Q: The target is NODE_43, from a Xanthomonadaceae whole genome shotgun sequence: MSKHNEALDPEFIQKQKQRLEELQAELQSSLDFRLEDEMEMQDTRTNQSHTSGSDAQNSAQQDNNRAVRAHDRMRLQAVRRALEKIEEGTYGQSEQSGDPIPRARLEAAPSALYTVAEEEVREREQDV

The starting minibinder is: MSGLSPRKVRRVEIAFLELRINMTEVRFALEAAEDTGDDEYVAELAKDAIRDFVRNLRRVLRQ

Computed backbone of the complex, before any changes:
Amino acid sequence: MSKHNEALDPEFIQKQKQRLEELQAELQSSLDFRLEDEMEMQDTRTNQSHTSGSDAQNSAQQDNNRAVRAHDRMRLQAVRRALEKIEEGTYGQSEQSGDPIPRARLEAAPSALYTVAEEEVREREQDV
Amino acid sequence: MSGLSPRKVRRVEIAFLELRINMTEVRFALEAAEDTGDDEYVAELAKDAIRDFVRNLRRVLRQ
Repeated sequence: MSKHNEALDPEFIQKQKQRLEELQAELQSSLDFRLEDEMEMQDTRTNQSHTSGSDAQNSAQQDNNRAVRAHDRMRLQAVRRALEKIEEGTYGQSEQSGDPIPRARLEAAPSALYTVAEEEVREREQDV
Repeated sequence: MSGLSPRKVRRVEIAFLELRINMTEVRFALEAAEDTGDDEYVAELAKDAIRDFVRNLRRVLRQ
């Protein structure tokens, strides 16, 4: 007999899946628009003569686009992983420890893959 | 040249998409706060989302 988990019942999981799908679509759209913008900037640079002013402005915009795109890609990756865990039956378990992620944290951040304590340690270790 | 090129329109749309993503997360945090009462986290997320949007929009419109 399946054991019912009131913290992560099927209705909660379905709600979280819908939220994650909404975020996934929004992040994918943002990444698609940014990729199109970068490709147009590259086409413009290829067709222009060597003028330093125009190249510097395009280069600065490309650097900004890369930084924001990397951030959105990390967010999308977490969303995709959370959706995979729903399908696997492991949603709500920390990727690091397997410990339960509190329901309140999952409600506030559906794509959370770690507990708050784990995330704080991970951020400190990446800075060091 | 023209005021609203297709590229500038796309960049304005990107700024709005980032705001939408961030506000979607604010909505989730707000729903969680109904259970916990922690309104300060929601307010900080919302303030950051709006600040980032205004900064991004100003950058695009200056180009």

Every structure and outcome here comes from computer prediction, with nothing measured in an assay.

Could p.Ile14Lys + p.Arg20Tyr cost the binder some of its grip?

A: No, the predicted grip tightens, and this variant becomes the incumbent. Both swaps lie in the binder's first helix. Ile14 rests against target Phe33 and Arg34, whereas Lys14 keeps Phe33 and adds hydrogen bonds to target Ser30, including its backbone. Tyr20 lies against target Glu26, which Arg20 only grazes. Either swap may outweigh the losses, which include binder Glu18's salt bridge to target Arg34.

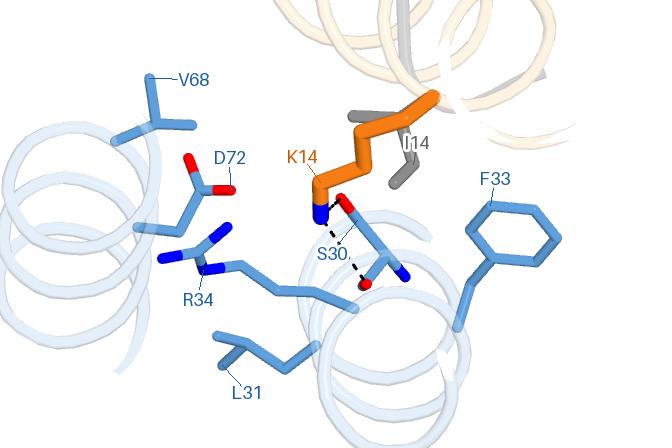
The p.Ile14Lys swap, with the old side chain gray, the new one orange and target residues including Ser30, Phe33 and Arg34 blue. The close-ups each come from a single predicted structure, whose polar contacts are dashed; the discussion ignores those that don't recur across predictions.

Q: Is p.Lys14Arg + p.Ile21Leu + p.Glu31Asp predicted to bind more strongly?

A: No, it appears to bind far more weakly, with no reliable placement on the target. In the incumbent, Ile21 nestles against target Glu26 and Leu27, and Glu31 pairs with target Arg19. All the swaps preserve charge, suggesting that shape or reach matters.

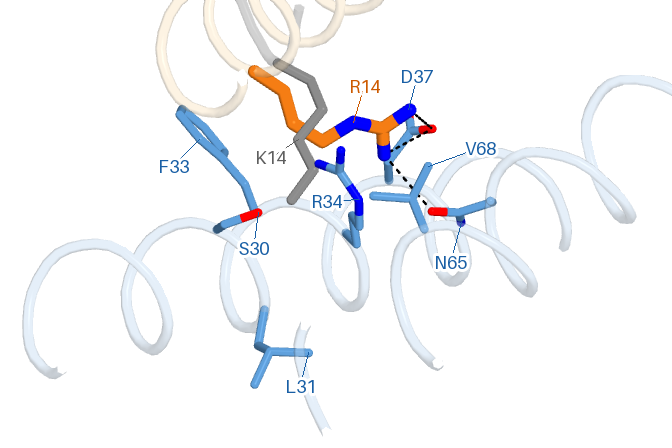
The p.Lys14Arg swap near target Ser30, Phe33 and Asp37.

Q: My colleague thinks p.Arg11Lys + p.Lys14Ile + p.Gln63Arg binds more poorly than the incumbent. Is that true?

A: Yes, predicted binding is much poorer. Ile14 meets target Phe33, Arg34 and Asp37, but its hydrocarbon side chain cannot hydrogen-bond to Ser30. Binder Lys11 settles against target Asp37, while Arg63, at the binder's tail, finds no lasting partner.

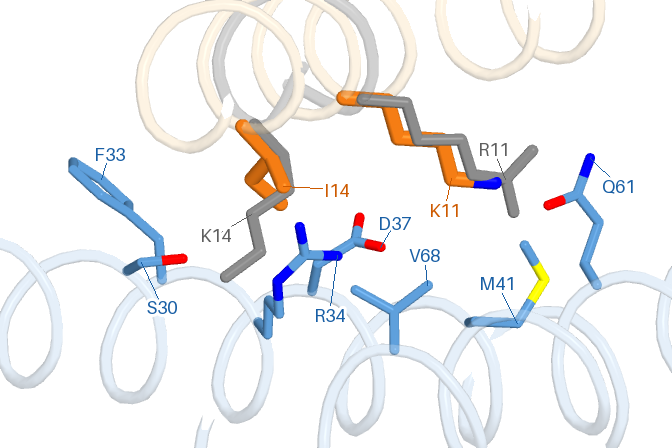
The p.Lys14Ile + p.Arg11Lys swaps with target Phe33, Arg34 and Asp37.

Q: Is p.Leu17Phe + p.Thr36Asn expected to keep, gain or lose binding?

A: It is likely to lose a great deal. In the incumbent, Leu17 touches target Phe33, and Thr36 has no stable contact. The variant yields no trustworthy complex, so neither swap can be singled out.

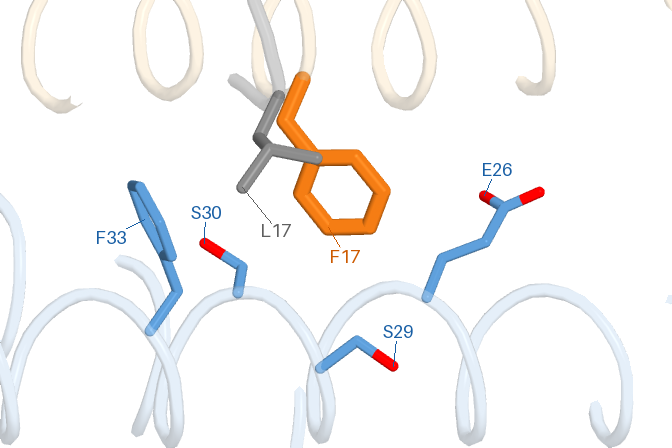
The p.Leu17Phe swap beside target Ser29, Ser30 and Phe33.

Q: With p.Arg11Lys + p.Glu18Asp + p.Asn22Tyr, would the binder hold on more firmly?

A: No, far less firmly in the prediction, and its position is uncertain. The incumbent engages target Arg75 through a salt bridge from Glu18 and a hydrogen bond from Asn22. A shorter acid and a bulky ring may disrupt that arrangement.

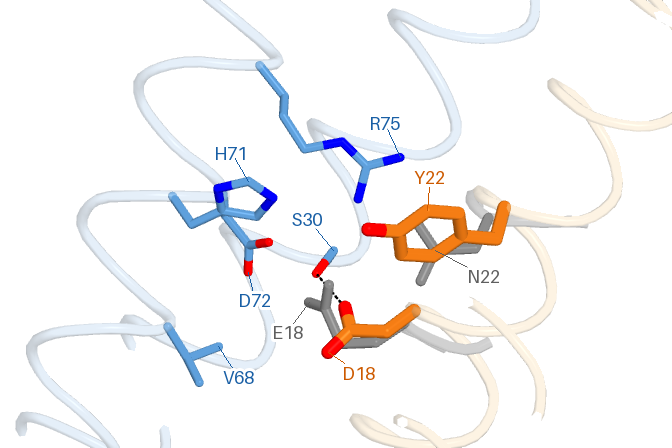
The p.Glu18Asp + p.Asn22Tyr swaps near target Asp72 and Arg75.

Q: Does p.Glu13Phe + p.Leu17Ala + p.Ile21Glu reduce binding?

A: Yes, computed binding falls sharply, leaving no dependable pose. Binder Glu13 and Leu17 normally lie against target Phe33. Alanine offers that ring less surface, and binder Glu21 would put a negative charge beside target Glu26, both plausible costs.

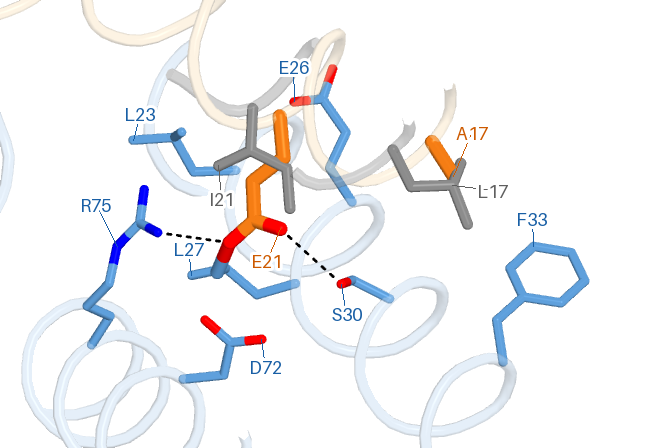
The p.Ile21Glu + p.Leu17Ala swaps with target Glu26, Leu27 and Phe33.

Q: Could p.Asn22Phe + p.Glu25Val + p.Ala32Phe loosen the grip?

A: Yes, the modelled grip loosens greatly, and the docking is unresolved. Hydrophobic side chains cannot replace the polar bonds from binder Asn22 and Glu25 to target Arg75. Phenylalanine may also crowd the spot where binder Ala32 meets target Glu107 and Ala108.

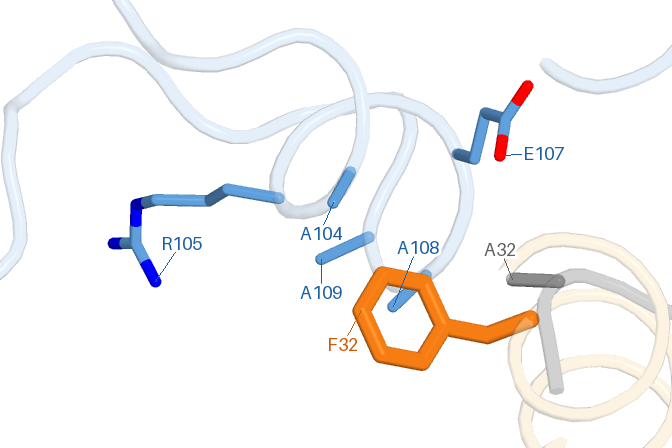
The p.Ala32Phe swap, overlaid on the earlier design's pose, near target Glu107 and Ala108.

Q: Is p.Arg7Glu + p.Glu18Phe + p.Ile21Lys predicted to bind more strongly?

A: No, it appears far weaker, without a convincing bound structure. Binder Arg7 only brushes target Glu40, so likelier causes are removing the acid facing target Arg75 and adding a charge where binder Ile21 meets target Leu27.

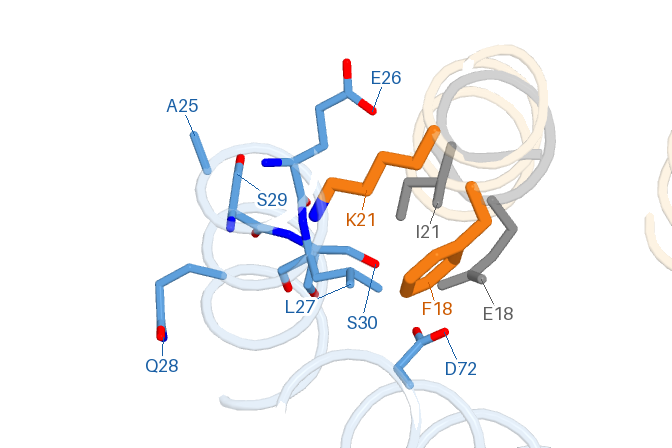
The p.Glu18Phe + p.Ile21Lys swaps, overlaid on the earlier design's pose, with target Glu26, Leu27 and Ser30.

Q: My colleague expects p.Lys14Gln + p.Glu18Phe + p.Glu25Ser to bind more poorly than the incumbent. Do you agree?

A: Yes, it is predicted to be much worse. The binder gives up both acids that pair with target Arg75, which may explain the drop, although the new contacts are too uncertain to read.

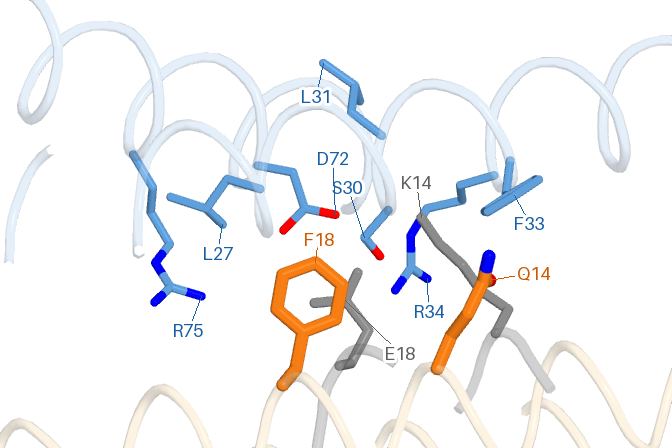
The p.Glu18Phe + p.Lys14Gln swaps near target Ser30, Phe33 and Arg75.

Q: Should I expect p.Lys14Met + p.Glu18Gln to keep, gain or lose binding?

A: It is likely to lose binding. Met14 lies along target Phe33, Arg34 and Asp37 without bonding to Ser30. Neutral Gln18 turns a like-charge approach to target Asp72 into a hydrogen bond, but forfeits the links to target Ser30 and Arg75. The combined trade seems unfavorable.

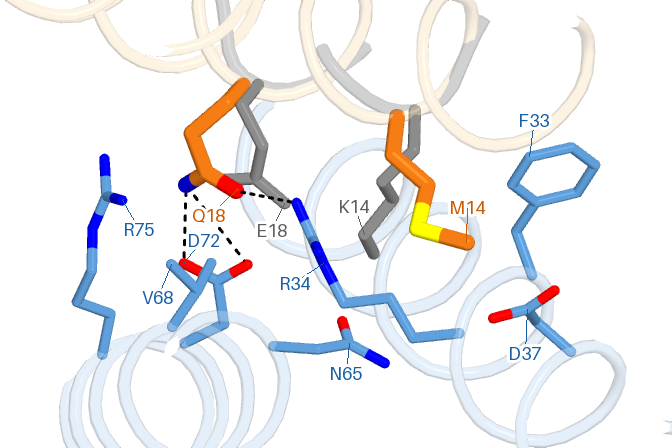
The p.Lys14Met + p.Glu18Gln swaps with target Phe33, Asp72 and Arg75.

Q: Would p.Tyr41Leu + p.Gln63Arg give a firmer hold?

A: No, the predicted hold is less firm. Tyr41, on the binder's second helix, leans on target Ala108, which the smaller leucine scarcely reaches. Arg63 loses glutamine's faint touch on target Gln61. Either loss could contribute.

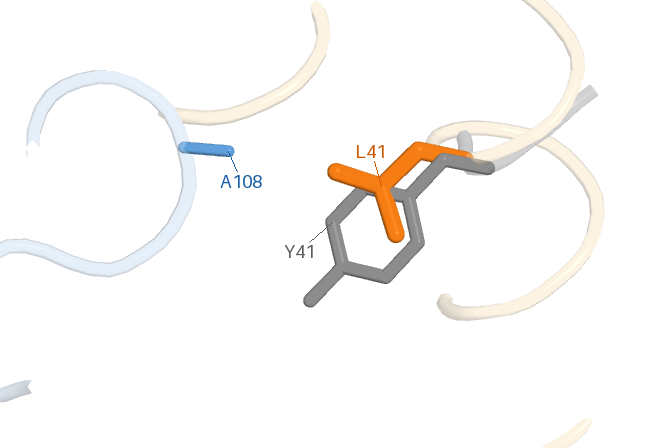
The p.Tyr41Leu swap beside target Ala108.

Q: Does p.Glu18Asn + p.Ala29Leu reduce binding?

A: Yes, severely in the prediction, and no clear pose emerges. Asparagine lacks the charge and reach that binder Glu18 offers target Arg75. Binder Ala29 only skims target Ala108, so its contacts explain little.

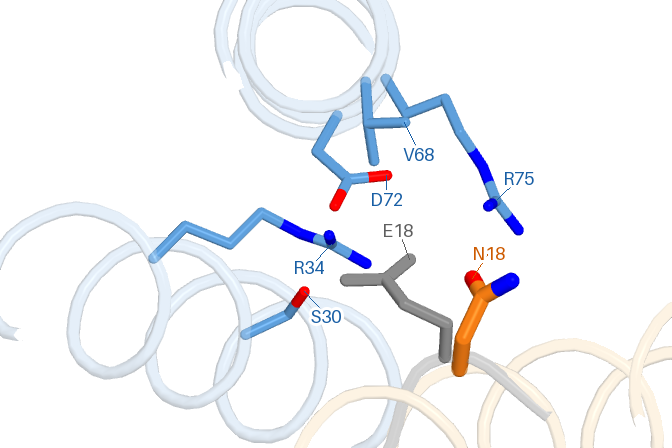
The p.Glu18Asn swap near target Ser30, Asp72 and Arg75.

Q: Could p.Ala29Met + p.Gln63Tyr cost some grip?

A: Yes, the computed grip is far looser, with no credible docking. The original residues make only glancing contact with target Ala108 and Gln61, respectively, leaving so large a drop unexplained.

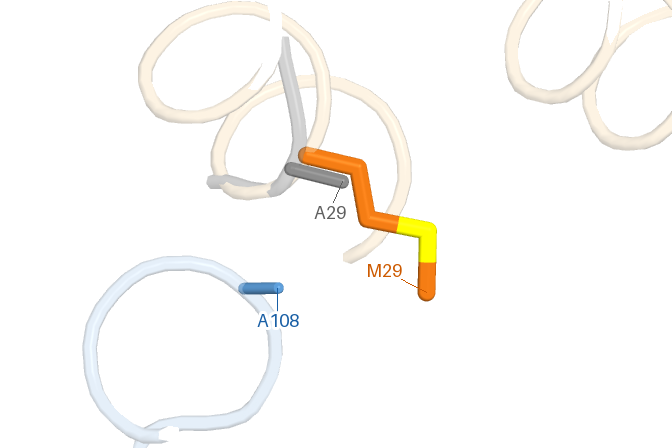
The p.Ala29Met swap beside target Ala108.

Q: Is p.Arg10Ser + p.Glu18Asp + p.Asn56Gln predicted to bind more strongly?

A: No, it appears to bind much more weakly. Ser10 retains contact with target Phe33, while Gln56 loses a slight touch on target Asn64. The shorter Asp18 still bonds to target Ser30 but pairs with Arg34 instead of Arg75, suggesting that charge alone is insufficient. Binder Leu17 also leaves target Phe33, and binder Arg59 leaves target Asn64.

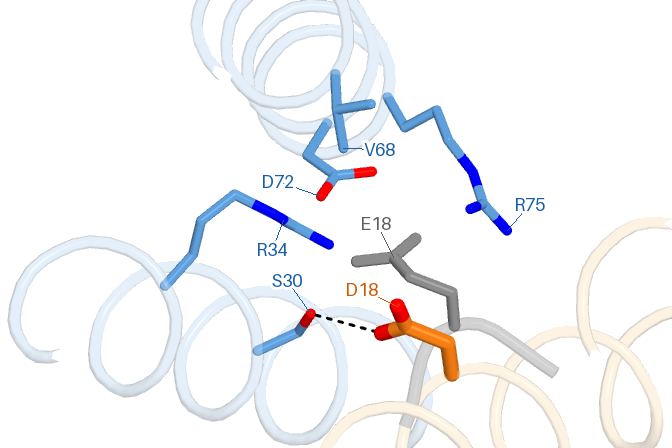
The p.Glu18Asp swap with target Ser30, Arg34 and Arg75.

Q: Does p.Arg10Glu + p.Ala29Gly + p.Arg59Glu bind more poorly than the incumbent, as my colleague suspects?

A: Yes, far more poorly by prediction, and its placement is doubtful. In the incumbent, Arg10 rests on target Phe33 and Arg59 on target Asn64. Binder Glu10 may be repelled by nearby target Asp37 and Glu40, and glycine may destabilize the first helix.

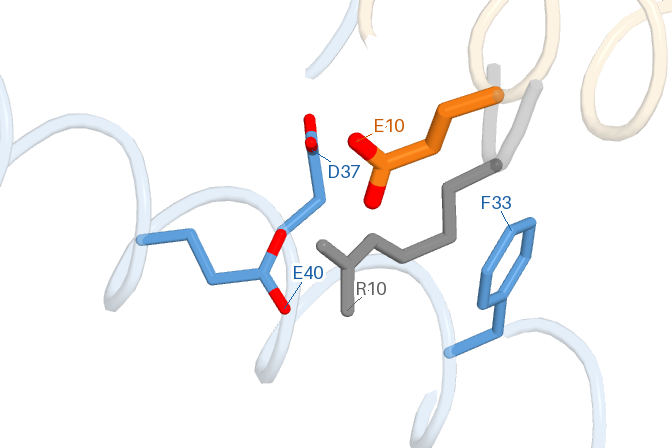
The p.Arg10Glu swap near target Phe33, Asp37 and Glu40.

Q: Is p.Phe28Trp + p.Ala29Trp + p.Arg59His expected to keep, gain or lose binding?

A: It is likely to lose heavily. Binder Phe28 fits against target Arg19, Leu23 and Pro110. Adjacent tryptophans may overfill this region, but the trial gives no reliable structure to check.

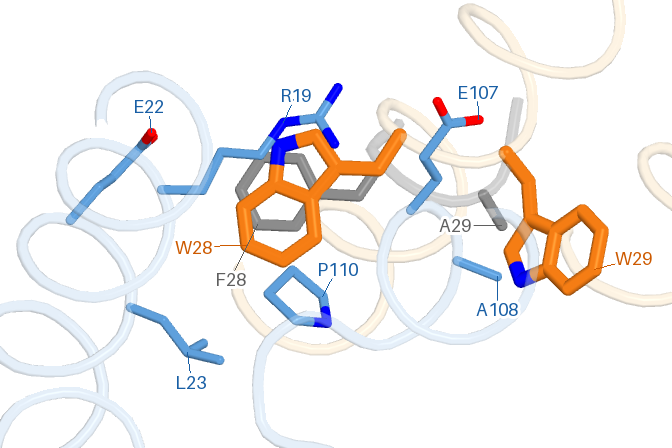
The p.Phe28Trp + p.Ala29Trp swaps with target Arg19, Leu23, Ala108 and Pro110.

Q: Would the binder hold on more firmly with p.Lys14Tyr + p.Tyr20Arg?

A: No, less firmly, as modelled. Tyr14 covers target Phe33 and Arg34 and hydrogen-bonds to Asp37 instead of Ser30. Arg20 forms a salt bridge with target Glu26, while binder Thr24 loses its packing there. An added salt bridge evidently does not guarantee a gain.

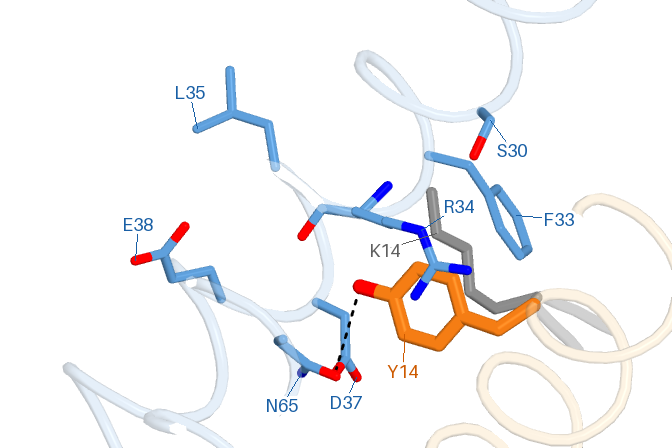
The p.Lys14Tyr swap near target Phe33, Arg34 and Asp37.

Q: Does p.Arg11Asp + p.Leu17Phe + p.Asp39Trp reduce binding?

A: No, predicted binding increases, making this the incumbent. Where Arg11 hardly engages the target, Asp11 contacts target Gln61 and hydrogen-bonds to Asn65, despite the like charge of nearby Asp37. Phe17 extends leucine's contact with target Phe33 to Ser29 and Ser30. Binder position 39 has no lasting contact either way.

Binder Arg7 also gains target Met41, and binder Arg10 pairs with target Asp37. Binder Lys14 loses its bonds to target Ser30, so those seem dispensable. Since p.Leu17Phe fares badly alongside p.Thr36Asn, its companions appear to matter, and no single swap earns the credit.

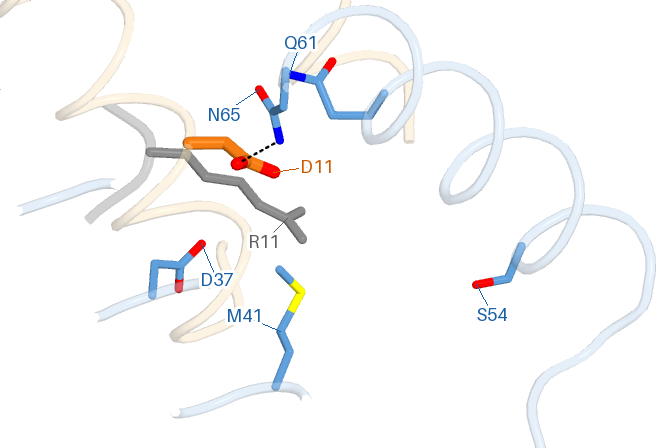
The p.Arg11Asp swap with target Asp37, Gln61 and Asn65.

Q: Which design is best overall?

A: The one carrying p.Arg11Asp + p.Ile14Lys + p.Leu17Phe + p.Arg20Tyr + p.Asp39Trp. It is predicted to bind far better than the start, with a confidently modelled interface.

Its sequence is: MSGLSPRKVRDVEKAFFELYINMTEVRFALEAAEDTGDWEYVAELAKDAIRDFVRNLRRVLRQ

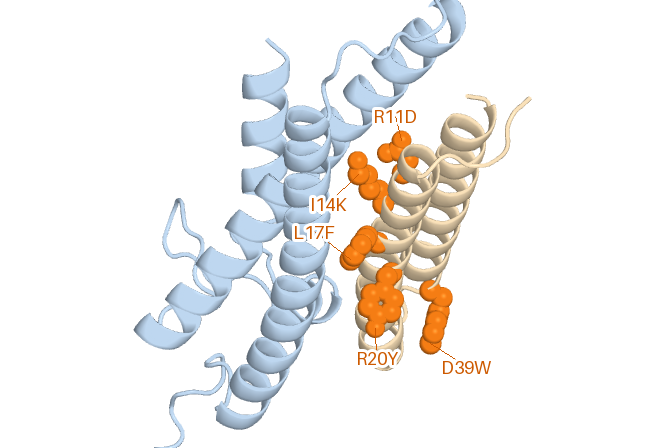
The whole final complex, with the target pale blue, the binder pale orange and side chains that differ from the start as orange spheres.

Q: What does this target want from a binder?

A: The predictions favor an interface carried by the binder's first helix. At one end, Arg10, Glu13, Lys14 and Phe17 surround target Phe33, with the two basic side chains pairing with target Asp37, while binder Asp11 bonds to target Asn65. In the middle, binder Tyr20, Ile21 and Thr24 pack around target Glu26, and the binder's long acids Glu18 and Glu25 join Asn22 in holding target Arg75. Farther along, binder Phe28 supplies a ring for target Leu23 and Pro110, binder Arg27 and Glu31 complement target Glu22 and Arg19, and small binder Ala32 fits against target Ala108. Binder Arg59 and Gln63 add hydrogen bonds to target Asn64 and Gln61.

The predictions disfavor binders that shorten or neutralize Glu18, neutralize Glu25, put a charge at 21 or an acid at 10, or replace Lys14 or Ala29. Every trial combines swaps, so these preferences are inferences about each position.